Biochemist: What surface does this 63-residue minibinder cover on its target, a glutaredoxin from Roseateles?

The target sequence is: MNTFRKTWLPLIVVAALAWGAAWGLRSWQAADQASRLQAAVKPGDIVMLSSTTCYFCAKARSWLNAHAVPHRECFIETDAACLAQFQALQAQGTPTFVVRGRRVVGFDREAILAALEP

The starting binder is: NRRELQRRIARIAIRIQREITRILIRYVRRQPGISREEQRAALNFIKYINILFNIHIIKFLID

Computed backbone of the complex, before any changes:
Amino acid sequence: MNTFRKTWLPLIVVAALAWGAAWGLRSWQAADQASRLQAAVKPGDIVMLSSTTCYFCAKARSWLNAHAVPHRECFIETDAACLAQFQALQAQGTPTFVVRGRRVVGFDREAILAALEP
Amino acid sequence: NRRELQRRIARIAIRIQREITRILIRYVRRQPGISREEQRAALNFIKYINILFNIHIIKFLID
């Protein structure tokens, strides 16, 4: 066993284990959040106040669609009622969610789940 | 609640990572027969892994 293997093999093994654990934890979190949202959300519960040029809005849309979470999206640039609601809630940016009438700032899945509780 | 569970998991992960990092640094510094340059490279690798790990923990907490 050469000196290179004695020095680097433990480092590589630990890195691989750390990466696998981190990836597994994040995958479990996403699956858990998706399952809880799918069980709790009914049509009309989730409205995303969105913007046409918003990167985080696109990420939220992609995630919700990928996990089949019912939601409605409106764009503050092209929908006057959407803009009025955005302003009435004193929202500071997009996305802003309205979940059963409760405001949630940003795509915060745990906050959305909390807003769905009676 | 779920947020408190997330914070507890993150704290445990950070604590474990700190201990593993300390052990790996000590191992590399005590490794016989390696050049000074190779030792520096191994220590930098350990630092890089920690940065990547911390990014994953932050993403876990904000999701």

Structural biologist: Its two helices follow a long target helix, from a hydrophobic stretch around W8, L11 and A15 to a polar one around R26, Q29 and D32, and also reach D108 to E110. All structures and shifts in binding here come from computation, not experiment. Each round starts from the best design so far, the incumbent.

Biochemist: What do the binder changes F45Y and H56V do?

Structural biologist: That variant is predicted to bind far more weakly. F45 lies against the target's W8, L11 and A15, while H56 touches its W19 and A22 and hydrogen-bonds to its R26. No reliable complex emerges, and either change could be responsible.

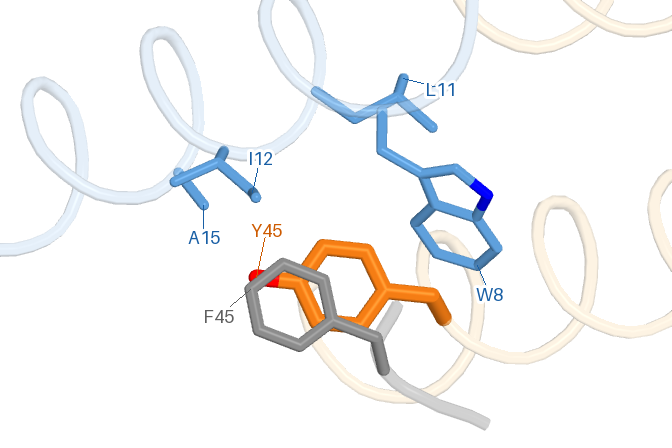
F45Y beside target W8, L11 and A15, with the old side chain gray, the new one orange and target residues blue. Dashes in these pictures mark polar contacts in a single prediction; the text counts only contacts that most of the models share.

Biochemist: And A42M with D63E?

Structural biologist: Predicted binding is tighter, so both enter the incumbent. A42 touched only target W8, whereas methionine also reaches T7 and L11. The longer E63 keeps the salt bridge to target R109 and adds one to R26. Binder Y27 also gains a hydrogen bond to the target's T7 backbone. Neither change can be credited alone.

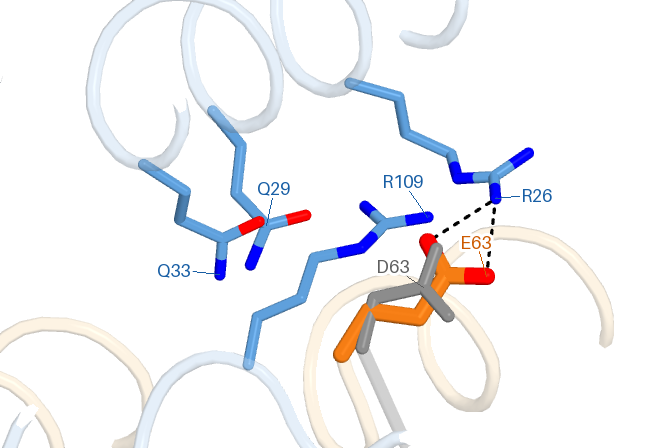
D63E beside target R26, Q33 and R109.

Biochemist: What about R2E with K59V?

Structural biologist: The pair is predicted to bind much more weakly. R2 forms a salt bridge with target D32, which glutamate would probably repel. K59 sits near the like-charged target R26, but without a dependable model I cannot say what valine does there.

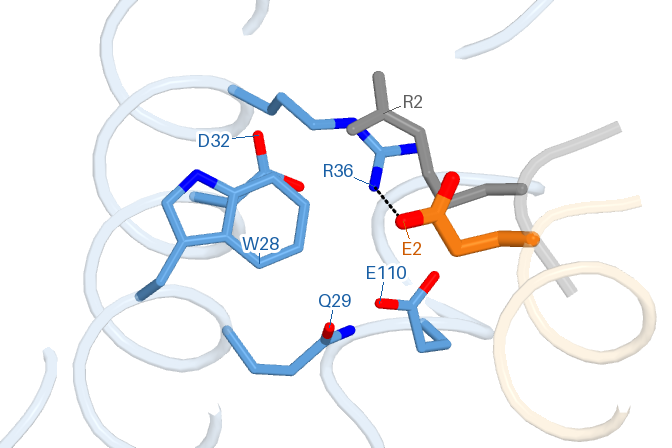
R2E beside target D32, R36 and E110.

Biochemist: How does I62S fare?

Structural biologist: Predicted binding is about the same, and the incumbent stays. Both side chains merely graze target D108, so little seems at stake.

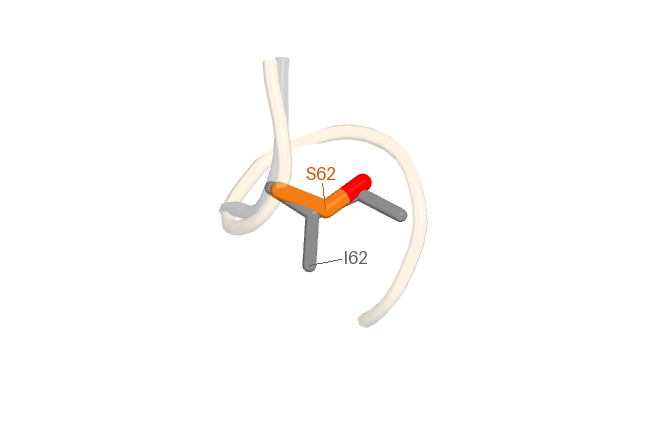
I62S, with no target residue close enough to be drawn.

Biochemist: Suppose the changes are F45M and K59R?

Structural biologist: Then it is predicted to bind far more weakly, with no trustworthy placement. Methionine removes the ring that meets target W8, L11 and A15, and arginine keeps a positive charge near target R26. This round cannot separate them.

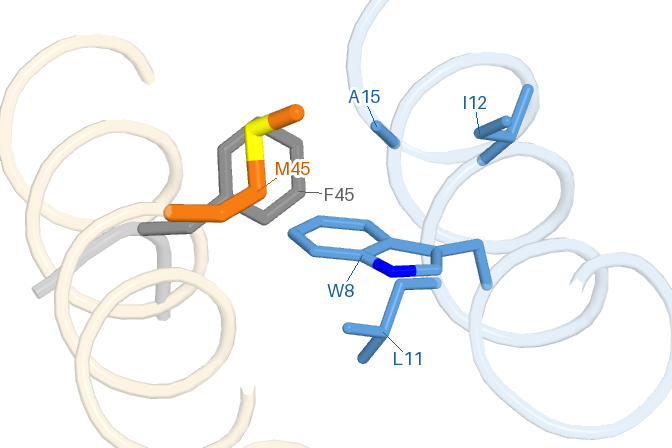
F45M beside target W8, L11 and A15.

Biochemist: And F45N alone?

Structural biologist: Predicted binding is again far weaker. The new contacts are uncertain, but a small polar amide is presumably a poor substitute for a ring covering a hydrophobic patch.

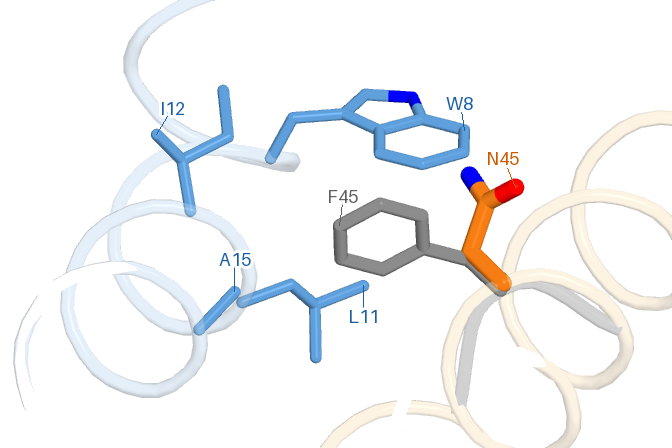
F45N, laid onto the earlier design's pose, beside target W8, L11 and A15.

Biochemist: What happens with M42H and F60N?

Structural biologist: The design is expected to bind much more weakly, and its position is unresolved. M42 rests against target T7, W8 and L11, and F60 against target L25 and Q29. Both replacements are more polar, so packing could suffer at either end.

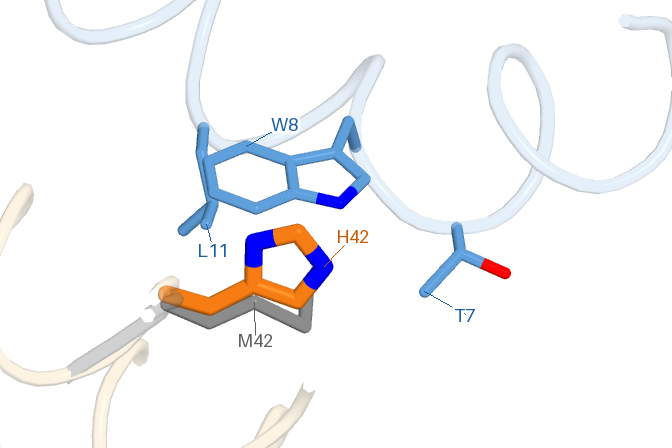
M42H, laid onto the earlier design's pose, beside target T7, W8 and L11.

Biochemist: How about L24W with E63Y?

Structural biologist: Far weaker binding is predicted, without a credible complex. Tryptophan may be too bulky where L24 meets target L11 and V14, and tyrosine cannot form E63's salt bridges to target R26 and R109. Both explanations are conjecture.

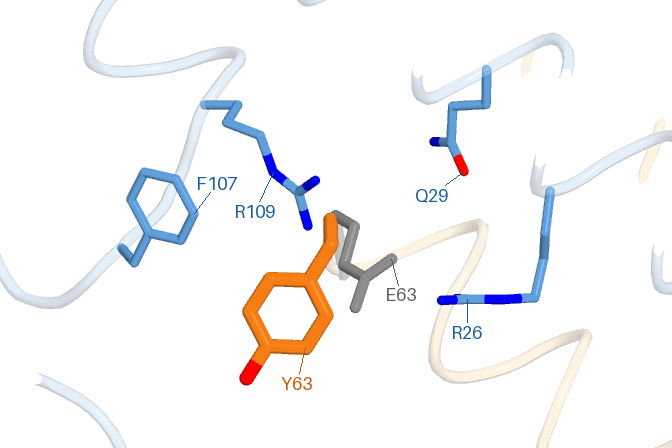
E63Y beside target R26, Q29, F107 and R109.

Biochemist: And I62L with E63D?

Structural biologist: This is predicted to bind far more weakly too. L62 loses only a marginal touch on target D108, and D63 retains the bridges to target R26 and R109 and the backbone hydrogen bond to Q33. The contacts don't explain the drop.

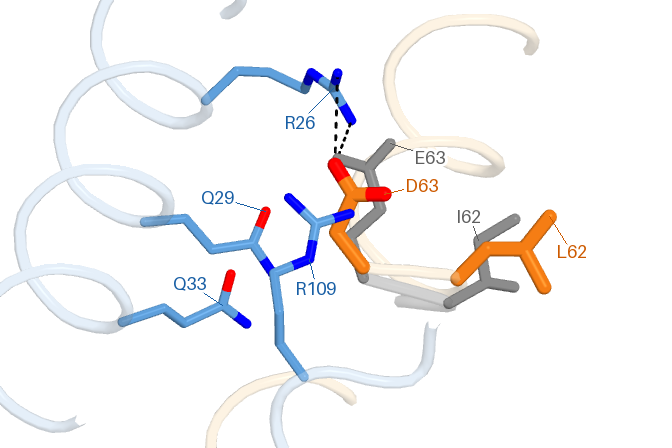
E63D and I62L, with target R26, Q33 and R109.

Biochemist: What does M42S do?

Structural biologist: It makes predicted binding much weaker, leaving no well-defined arrangement. Serine is probably too short and polar to cover target T7, W8 and L11 as methionine does. As a lone change, it shows that position 42 matters in these models.

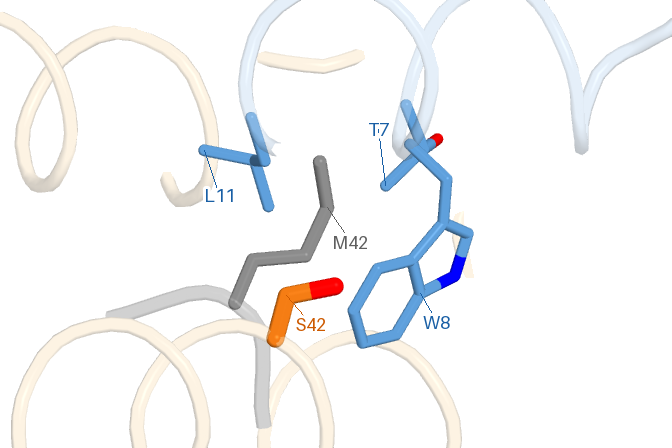
M42S beside target T7, W8 and L11.

Biochemist: What comes of L24V with I49F?

Structural biologist: The variant is predicted to bind more weakly. F49 extends from target A15 to A18 and W19, but the shorter V24 keeps target L11 and loses V14. Binder Y27 also loses its bond to target T7, and binder I46 its contact with target L11. The added coverage apparently doesn't compensate.

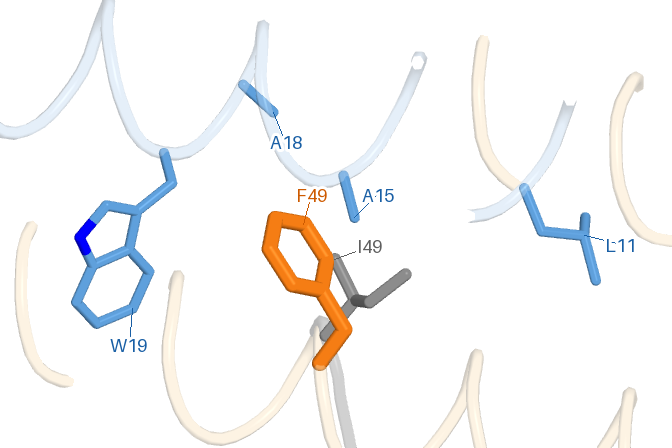
I49F beside target A15, A18 and W19.

Biochemist: And Y27W with E63D?

Structural biologist: Weaker binding is the prediction. Y27 hydrogen-bonds to the target backbone at K6 and T7, whereas tryptophan only leans against T7, P10 and L11. D63 keeps its salt bridges and adds a backbone bond to target E110. The lost hydroxyl may matter, but E63D also appears in an earlier losing round.

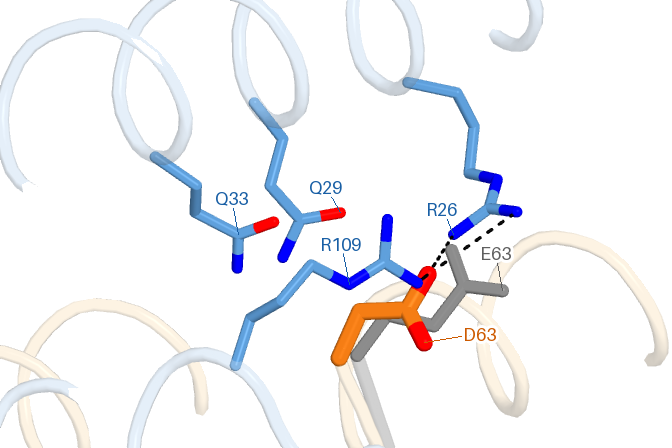
E63D beside target R26, Q33 and R109.

Biochemist: What is the effect of F60Y?

Structural biologist: It is predicted to bind about as tightly, so F60 stays. Either residue sits against target L25 and Q29 and bonds to Q29 through its backbone. The extra hydroxyl seems simply tolerated.

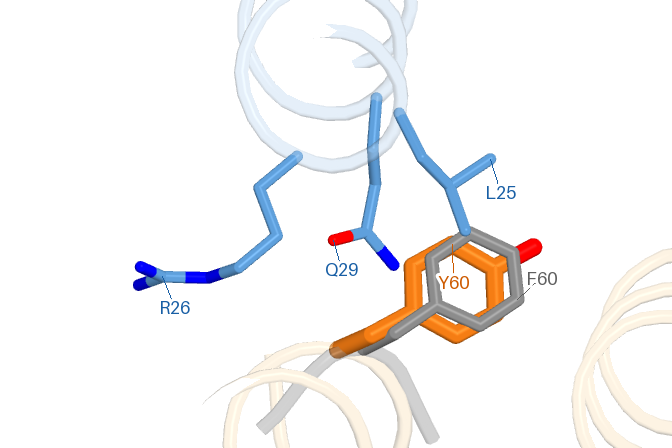
F60Y beside target L25, R26 and Q29.

Biochemist: And E63S?

Structural biologist: That design is predicted to bind more tightly and becomes the incumbent. Serine gives up the salt bridges to target R26 and R109, keeps the backbone bond to Q33, and makes backbone-to-backbone hydrogen bonds with R109 and E110. A small terminal residue may let the main chain settle against the target.

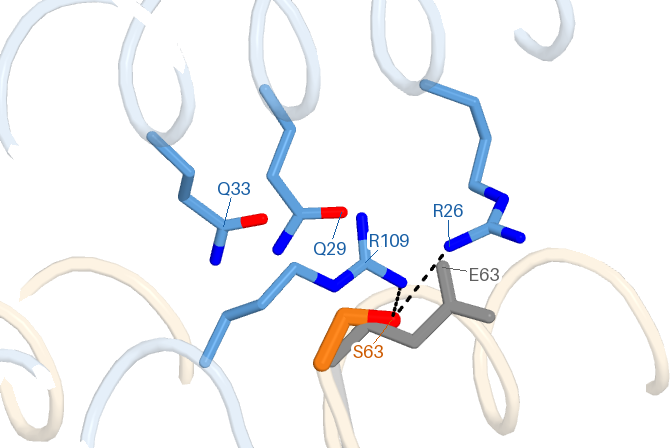
E63S beside target R26, Q33 and R109.

Biochemist: How does F45L compare?

Structural biologist: It is predicted to bind far more weakly, with no convincing fit. Leucine is hydrophobic too, so the target's W8, L11 and A15 seem to need phenylalanine's size or flat shape as well.

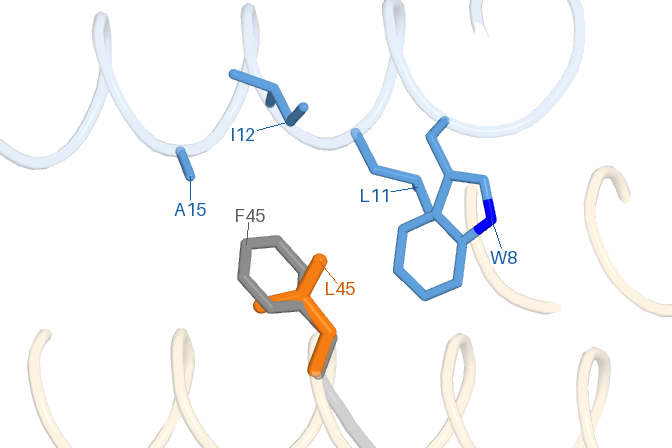
F45L beside target W8, L11 and A15.

Biochemist: What about H56Q with I57M?

Structural biologist: Together they tighten predicted binding, and both are kept. In the incumbent, H56 touches only target A22; glutamine keeps that and hydrogen-bonds to R26. I57 had no consistent partner, while methionine reaches target A22 and L25. Binder F53 also gains target A18 and A22, and binder Q6 bonds to target E110. Either change, or both, could bring the gain.

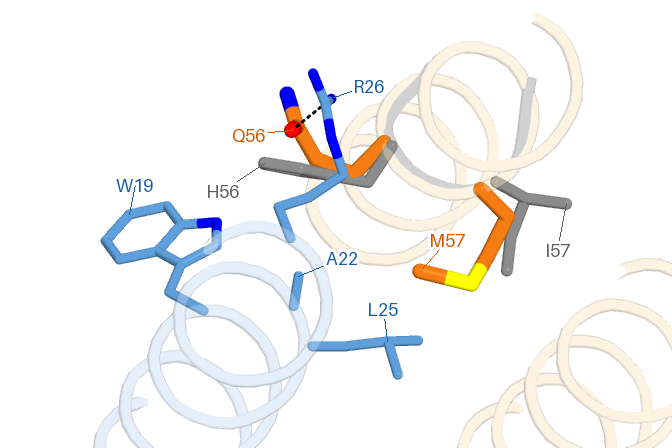
H56Q and I57M beside target A22, L25 and R26.

Biochemist: And Y27W with I49A?

Structural biologist: Predicted binding is essentially unchanged, so the incumbent stands. W27 again gives up the bonds to the target's K6 and T7 backbone while touching T7, P10 and L11, and A49 scarcely reaches target A15, which I49 contacted. Neither original side chain looks indispensable here, though the effects could offset each other.

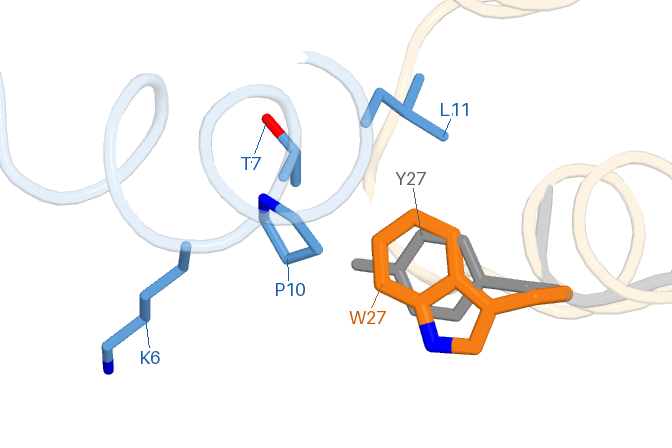
Y27W beside target K6, T7, P10 and L11.

Biochemist: Which design is best overall?

Structural biologist: The one carrying A42M, H56Q, I57M and D63S, the last by way of glutamate. It is predicted to bind far more tightly than the start, with a confidently modelled interface.

Its sequence is: NRRELQRRIARIAIRIQREITRILIRYVRRQPGISREEQRAMLNFIKYINILFNIQMIKFLIS

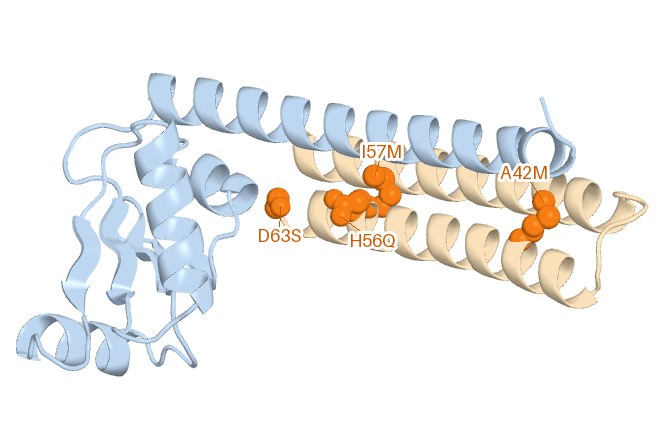
The whole final complex, with the target pale blue, the binder pale orange and side chains that differ from the start as orange spheres.

Biochemist: So what does this target want from a binder?

Structural biologist: The predictions favor well-fitted hydrophobic cover around the target's W8 and L11, from phenylalanine at binder position 45 and methionine at 42. Farther along, they favor the Q56 and M57 pair against target A22, L25 and R26, and accept phenylalanine or tyrosine at 60. At the polar end, the best design keeps R2 and R3 paired with target D32 and D108, while serine at 63 is preferred to glutamate despite the lost salt bridges.

They argue against replacing F45, even with leucine, or shrinking M42 to serine. Reversing R2's charge, resizing L24 and putting asparagine at 60 also look risky, though that evidence comes only from paired changes.